User: The target is a putative plasmid maintenance system antidote protein of the XRE family, from the Rhizobium/Agrobacterium group.

Target sequence: MCLTKICLFGTFCGMDALSTFLGETGEKLSTFAVRIGRSPSTLSRAISGRRDPSIDLARDVERGTRGRVSTIQFIEICLKAQKRGASSLQEAAE

Starting minibinder: SLMKLVEEFFDAALDAKSLKELKKIVYDYIKIFEDYGAPYEEHLEEMRELVEASKSEKEFKKAQNKIMKIIVKIYIKIKEEEAKNQ

Predicted structure:
């Protein structure tokens, strides 16, 4: 088992389907984003929960992974990340 | 299974080609979920209100995007309940 301390290579902790795909293919997230016609920032912000994902982005991800990451799975990744971010930052409200 | 049902709903909504078709799909699946007795009433009502508020085909893509995200919220709840029971 790899050390959790090496999560520096992306969102390794909580191995989602996209992280699994990128790990198996050796492709960087930024390279993958460009390959599917998107900016690395757009993809990075969506999967970290800082930006609401579009369905079109999710379809591009599914196509770019040849179905390994389905449209519904990608939206799930993004929405879960939104909940995680909202929980940790809500204390700053008010 | 409930998981297959929500995945079918998502795929149907994604494949809809008009607001009219999207509304029919949403109403059909709301009824299926209600007959199943599933506890997703808030999400089902949100979808019902959204399609009823959408009046023209110009609103189709916006409604479709919103509906599909609500379906994913139901999908997440189903997965959480299954993990809790295992």
């Amino acid at each position: 088992m790899c050390l959790t301390k090496i999560c520096l290579f992306g969102t390794f902790c909580g191995m989602d389907a996209l992280s699994t795909f990128l790990g198996e293919t050796g492709e960087k997230l930024s390279t993958f984003a460009v390959r599917i016609g998107r900016s690395p920032s757009t993809l990075s912000r969506a999967i970290s929960g800082r930006r609401d994902p579009s369905i079109d982005l999710a379809r591009d991800v599914e196509r770019g992974t040849r179905g390994r990451v389905s449209t519904i799975q990608f939206i799930e990744i993004c929405l879960k990340a939104q909940k995680r971010g909202a929980s940790s930052l809500q204390e700053a409200a008010e | 299974s409930l998981m297959k049902l929500v995945e079918e709903f998502f795929d149907a909504a994604l494949d809809a080609k008009s607001l009219k078709e999207l509304k029919k799909i949403v109403y059909d699946y709301i009824k299926i979920f209600e007959d199943y007795g599933a506890p997703y009433e808030e999400h089902l009502e949100e979808m019902r209100e959204l399609v009823e508020a959408s009046k023209s085909e110009k609103e189709f893509k916006k409604a479709q995007n919103k509906i599909m995200k609500i379906i994913v919220k139901i999908y997440i709840k189903i997965k959480e309940e299954e993990a809790k029971n295992q």

Reply: All structures here are modeled, so every effect on binding is a prediction rather than a measurement.

User: What does K61->L + K69->E do to the binder?

Reply: Binder K61 has no steady contact, while K69 forms a salt bridge with target D52 and a hydrogen bond to the P53 backbone. The mutant is a far poorer predicted binder, with no reliable placement. Glutamate probably repels D52, though K61->L may contribute.

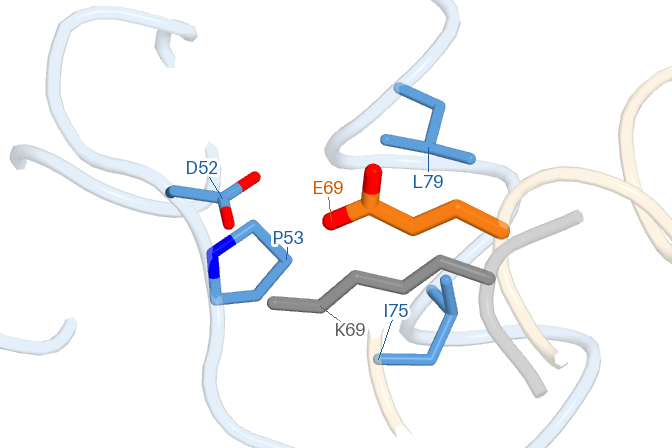
K69->E overlaid on the earlier pose near target D52 and P53, with the old side chain gray, the new orange and target residues blue. Throughout, dashed lines are the polar contacts of just the one model drawn; the text goes by what most predictions agree on, which may be fewer bonds.

User: And F10->M + K79->R?

Reply: Binder F10, in helix 1, rests on target T71 and I72; K79, in helix 4, pairs with target E76 near the like-charged K80. This is a much poorer predicted binder. Arginine keeps the salt bridge, but neither it nor binder Y75 packs against E76, and methionine misses T71. Those losses may outweigh new contacts from binder K61 and N65.

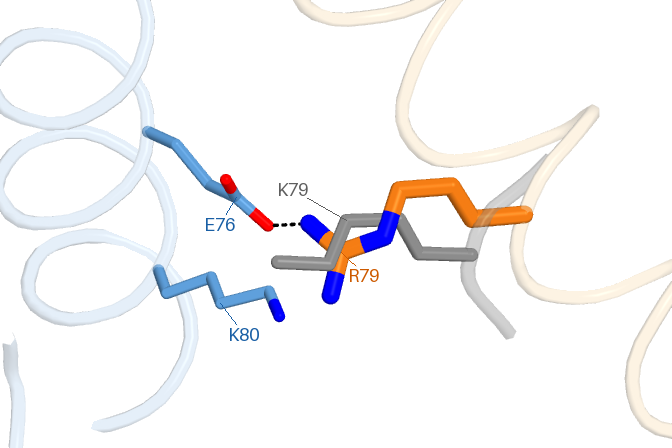
K79->R with target E76 and K80.

User: What about F10->L + I76->W?

Reply: Besides replacing F10, this changes binder I76, which lies against target E76 and K80. The result is a far poorer predicted binder without a dependable pose. Leucine may cover too little of target T71 and I72, or tryptophan may be too bulky.

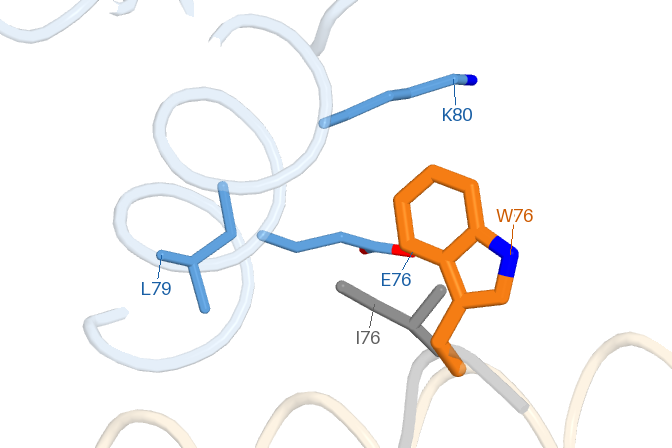
I76->W with target E76, L79 and K80.

User: How does V72->Y + E80->D fare?

Reply: Binder V72 nestles among target I75, E76 and L79, while binder E80 only grazes target K83. The pair makes a much poorer predicted binder, and no convincing complex emerges. Tyrosine plausibly overfills the valine's space.

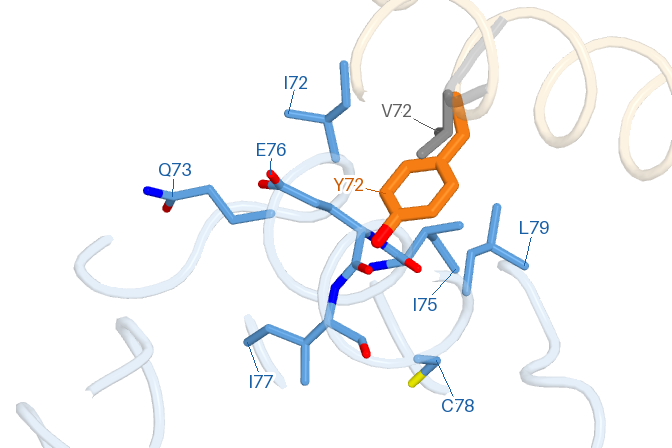
V72->Y overlaid on the earlier pose near target I75, E76 and L79.

User: And L14->F + V72->F?

Reply: Binder L14 leans on target R59, and V72 on target I75, E76 and L79. This mutant is a far poorer predicted binder, its position unresolved. Crowding at binder position 72 would again fit, although the ring at 14 could also interfere.

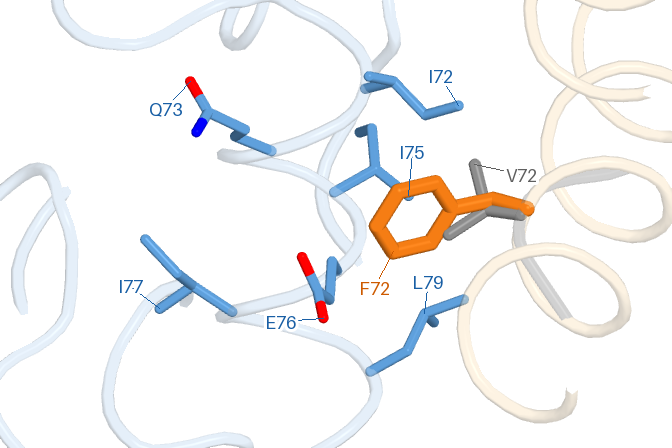
V72->F overlaid on the earlier pose near target I75, E76 and L79.

User: What happens with N65->D + V72->T?

Reply: Binder N65 touches target I55, two helical turns from V72. The mutant is a better predicted binder and becomes the current lead. Aspartate stays on I55, and threonine keeps valine's partners while adding target I72. Binder F10 also reaches target I75, and K69 settles against P53. Threonine's valine-like shape may permit closer seating, but neither substitution can be credited alone.

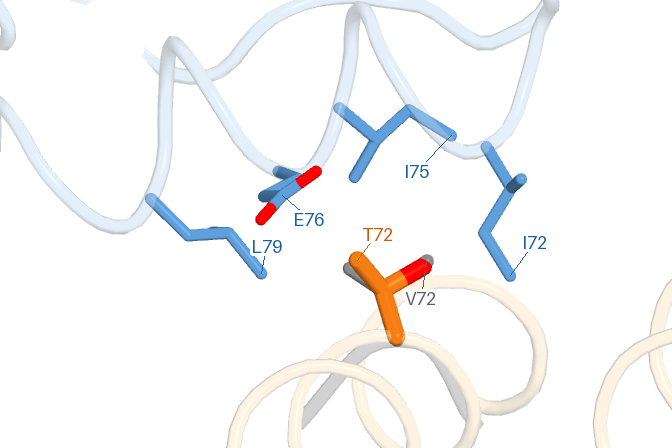
V72->T with target I72, I75, E76 and L79.

User: What does D15->N + Q64->A do on top of that?

Reply: Neither binder residue touches the target consistently. Together the substitutions give a better predicted binder, and both carry forward into the current lead. The new residues make no steady contact either, but binder K61 gains a salt bridge with target D56, while F10 leaves target I75. The benefit seems indirect, and its source is unclear.

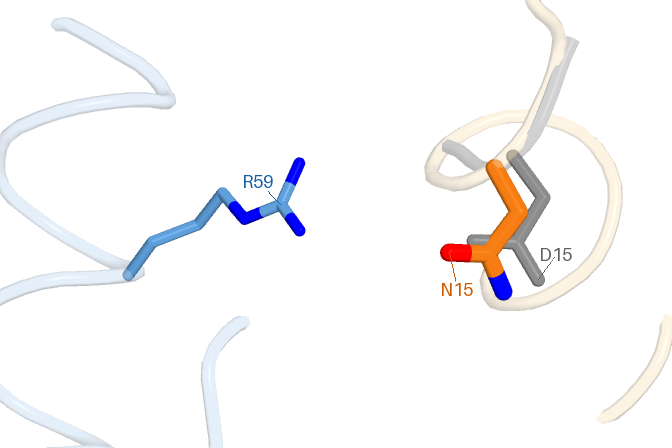
D15->N with target R59.

User: How about D65->N + K69->I?

Reply: Binder D65 rests on target I55, and K69 engages the loop residues D52 and P53. This is a poorer predicted binder than the current lead. The restored asparagine adds target S54 and a hydrogen bond to the I55 backbone, but isoleucine abandons the loop for target L79. Losing lysine's polar bonds is a likely cost.

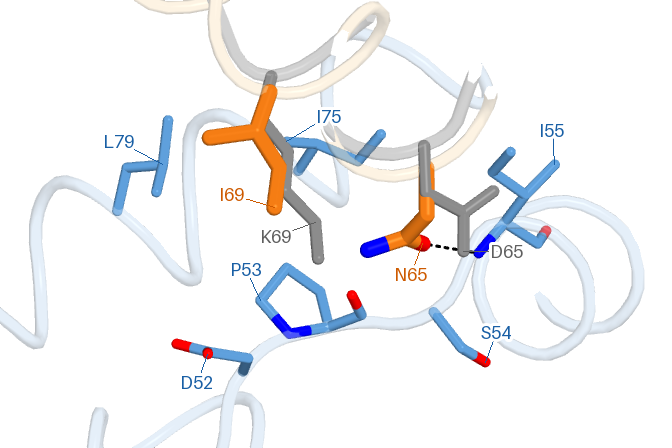
D65->N + K69->I with target D52, P53, S54, I55 and L79.

User: And D65->M + I76->N?

Reply: Binder D65 contacts target I55, and binder I76 covers target E76 and K80. A far poorer predicted binder results, with no trustworthy pose. Asparagine may be too polar to pack along those side chains, or methionine may fit badly beside I55.

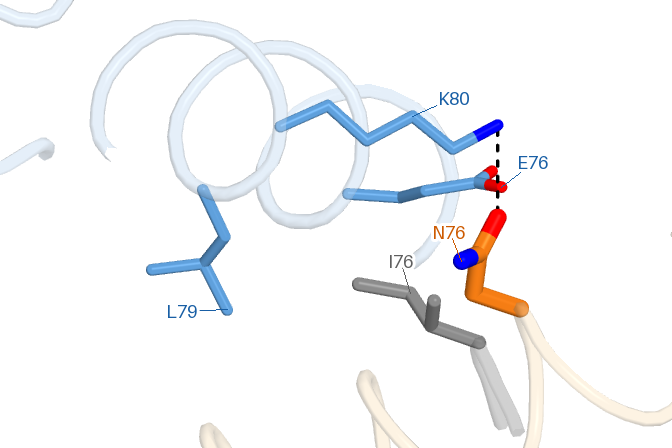
I76->N with target E76, L79 and K80.

User: What comes of K61->N + K69->F?

Reply: These binder lysines pair with target D56 and D52, respectively. Replacing them yields a poorer predicted binder. Asparagine finds no steady partner, while phenylalanine spreads over target D52, P53, I55 and I75. The extra packing apparently cannot repay the lost salt bridges and backbone hydrogen bond.

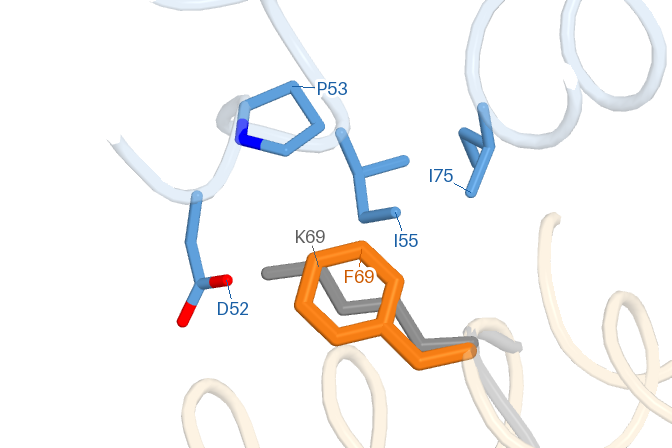
K69->F with target D52, P53, I55 and I75.

User: What about F10->D + N15->L?

Reply: Binder F10 covers target T71 and I72, whereas N15 has no regular partner. The mutant is a much poorer predicted binder and cannot be placed with confidence. A short, charged side chain probably suits that largely nonpolar patch badly.

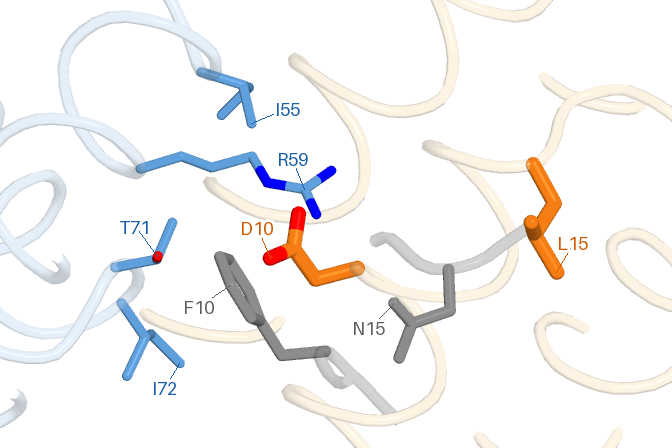
F10->D + N15->L overlaid on the earlier pose near target R59, T71 and I72.

User: And M68->F + Y75->A?

Reply: Binder M68 sits on target I55, and Y75 lies across target I72 and E76. This combination is a far poorer predicted binder. Phenylalanine still meets I55, but alanine only brushes tyrosine's partners. Losing that ring's coverage is the likeliest cause, despite added packing from binder F10, L14 and K69.

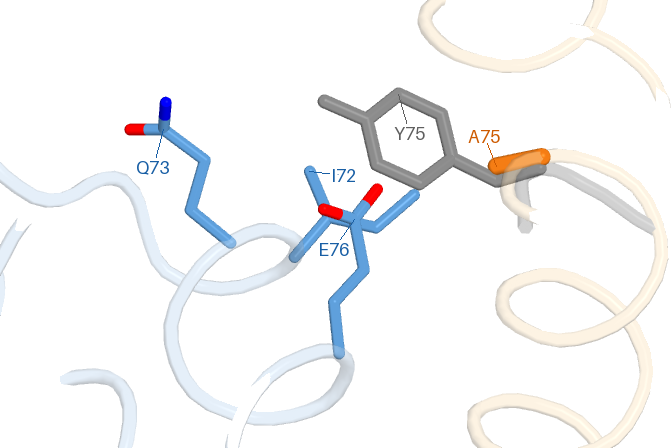
Y75->A with target I72, Q73 and E76.

User: How does K69->R + T72->L compare?

Reply: Binder K69 holds target D52 and P53, and T72 fits among target I72, I75, E76 and L79. Against the current lead, it is a much poorer predicted binder, lacking a reliable pose. Arginine preserves the charge, so leucine's bulk is a natural suspect, though arginine's shape may matter too.

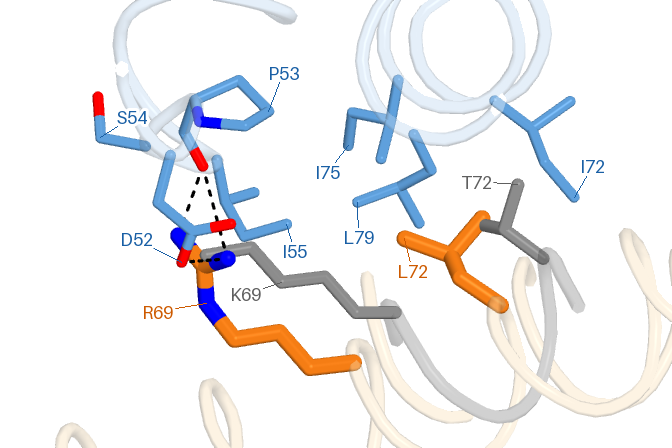
K69->R + T72->L with target D52, P53, I72, I75 and L79.

User: What does N15->S + D65->E change?

Reply: Binder N15 has no steady contact, and D65 touches target I55. The mutant is a comparable predicted binder, so the current lead stays. Serine also goes unpartnered and glutamate keeps I55, suggesting that both positions tolerate conservative changes.

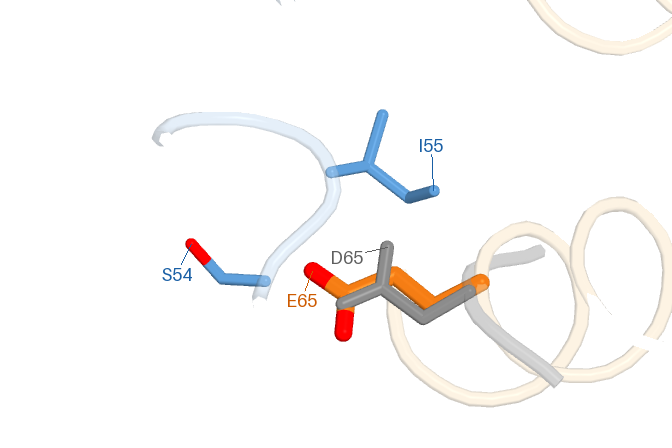
D65->E with target S54 and I55.

User: And F10->Y + K61->M?

Reply: Binder F10 lies on target T71 and I72, and K61 pairs with target D56. These substitutions make a far poorer predicted binder. Tyrosine retains the ring's contacts, but methionine loses the salt bridge. That loss or an awkwardly placed hydroxyl could matter, though the contacts don't fully explain so large a drop.

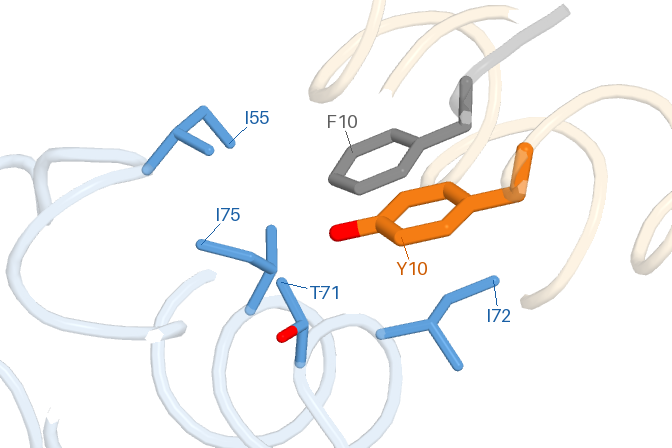
F10->Y with target I55, T71, I72 and I75.

User: What about K61->M + Y75->D?

Reply: Binder K61 bridges to target D56, while Y75 covers target I72 and E76. The outcome is a much poorer predicted binder with no settled pose. Methionine cannot form the salt bridge, and aspartate probably both sacrifices packing and repels E76.

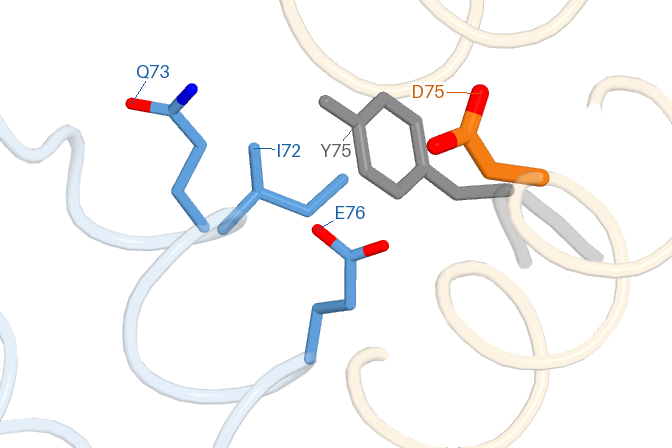
Y75->D overlaid on the earlier pose near target I72, Q73 and E76.

User: How does F10->Q + K69->Y do?

Reply: Binder F10 meets target T71 and I72, and K69 bonds to D52 and P53. This mutant is a far poorer predicted binder. Glutamine keeps only I72, and tyrosine touches target D52 and L79 without lysine's polar bonds. Binder L14 gains contacts, but T72 and Y75 leave target I72 and D65 leaves I55, suggesting an unfavorable shift in seating.

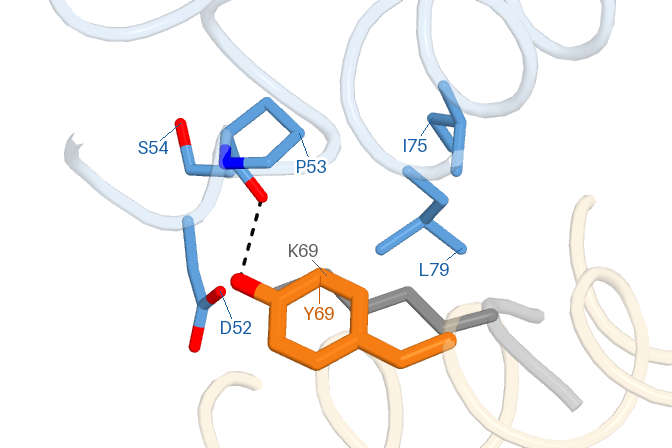
K69->Y with target D52, P53 and L79.

User: And T72->L + Y75->W?

Reply: Binder T72 and Y75 share target I72 and E76, and T72 also touches target I75 and L79. The pair gives a much poorer predicted binder, with no credible placement. Enlarging both neighbors probably crowds the target helix.

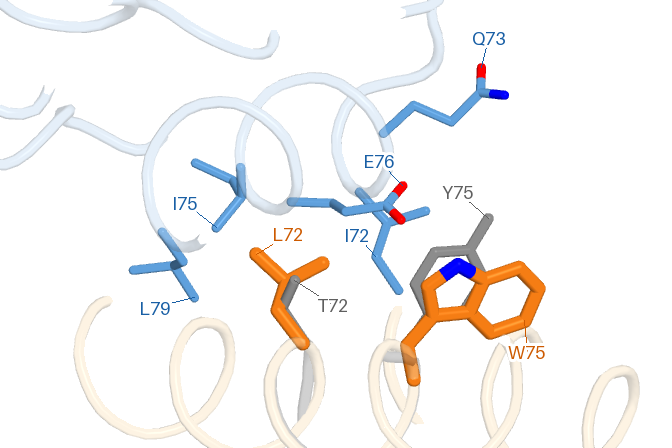
T72->L + Y75->W overlaid on the earlier pose near target I72, I75, E76 and L79.

User: Which design is best overall?

Reply: The one carrying D15->N + Q64->A + N65->D + V72->T. It is a far better predicted binder than the start, with a confidently modeled interface.

Final sequence: SLMKLVEEFFDAALNAKSLKELKKIVYDYIKIFEDYGAPYEEHLEEMRELVEASKSEKEFKKAADKIMKIITKIYIKIKEEEAKNQ

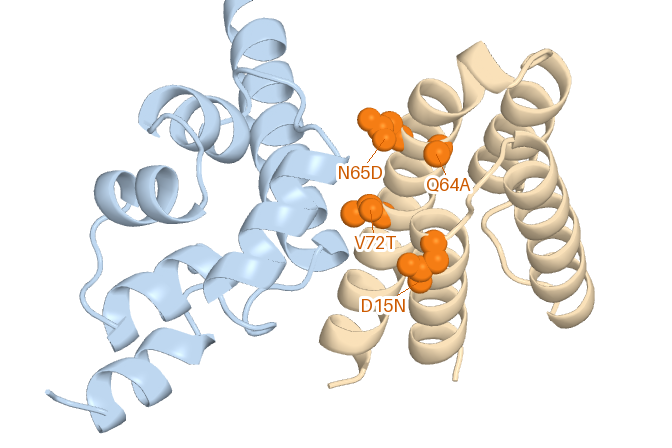
The final complex, with the target pale blue, the binder pale orange and side chains that differ from the start as orange spheres.

User: What does this target want from a binder?

Reply: Substitutions came in pairs, so individual preferences are inferred. The predictions favor a small, branched residue at binder position 72, with threonine in the best design, against target I72, I75, E76 and L79. Around it, they favor phenylalanine at binder 10 on target T71 and I72, tyrosine at 75 across target I72 and E76, and isoleucine at 76 against target E76 and K80.

They also favor lysines at binder 61, 69 and 79, pairing with target D56, D52 and E76, with K69 also bonding to the P53 backbone. Binder L14 rests on target R59 and T71, while M68 and an acidic residue at 65, either aspartate or glutamate, meet target I55.

The predictions argue against enlarging binder position 72, replacing the rings at 10 and 75, putting acids opposite the target's acids, or trading the lysines' polar bonds for extra packing.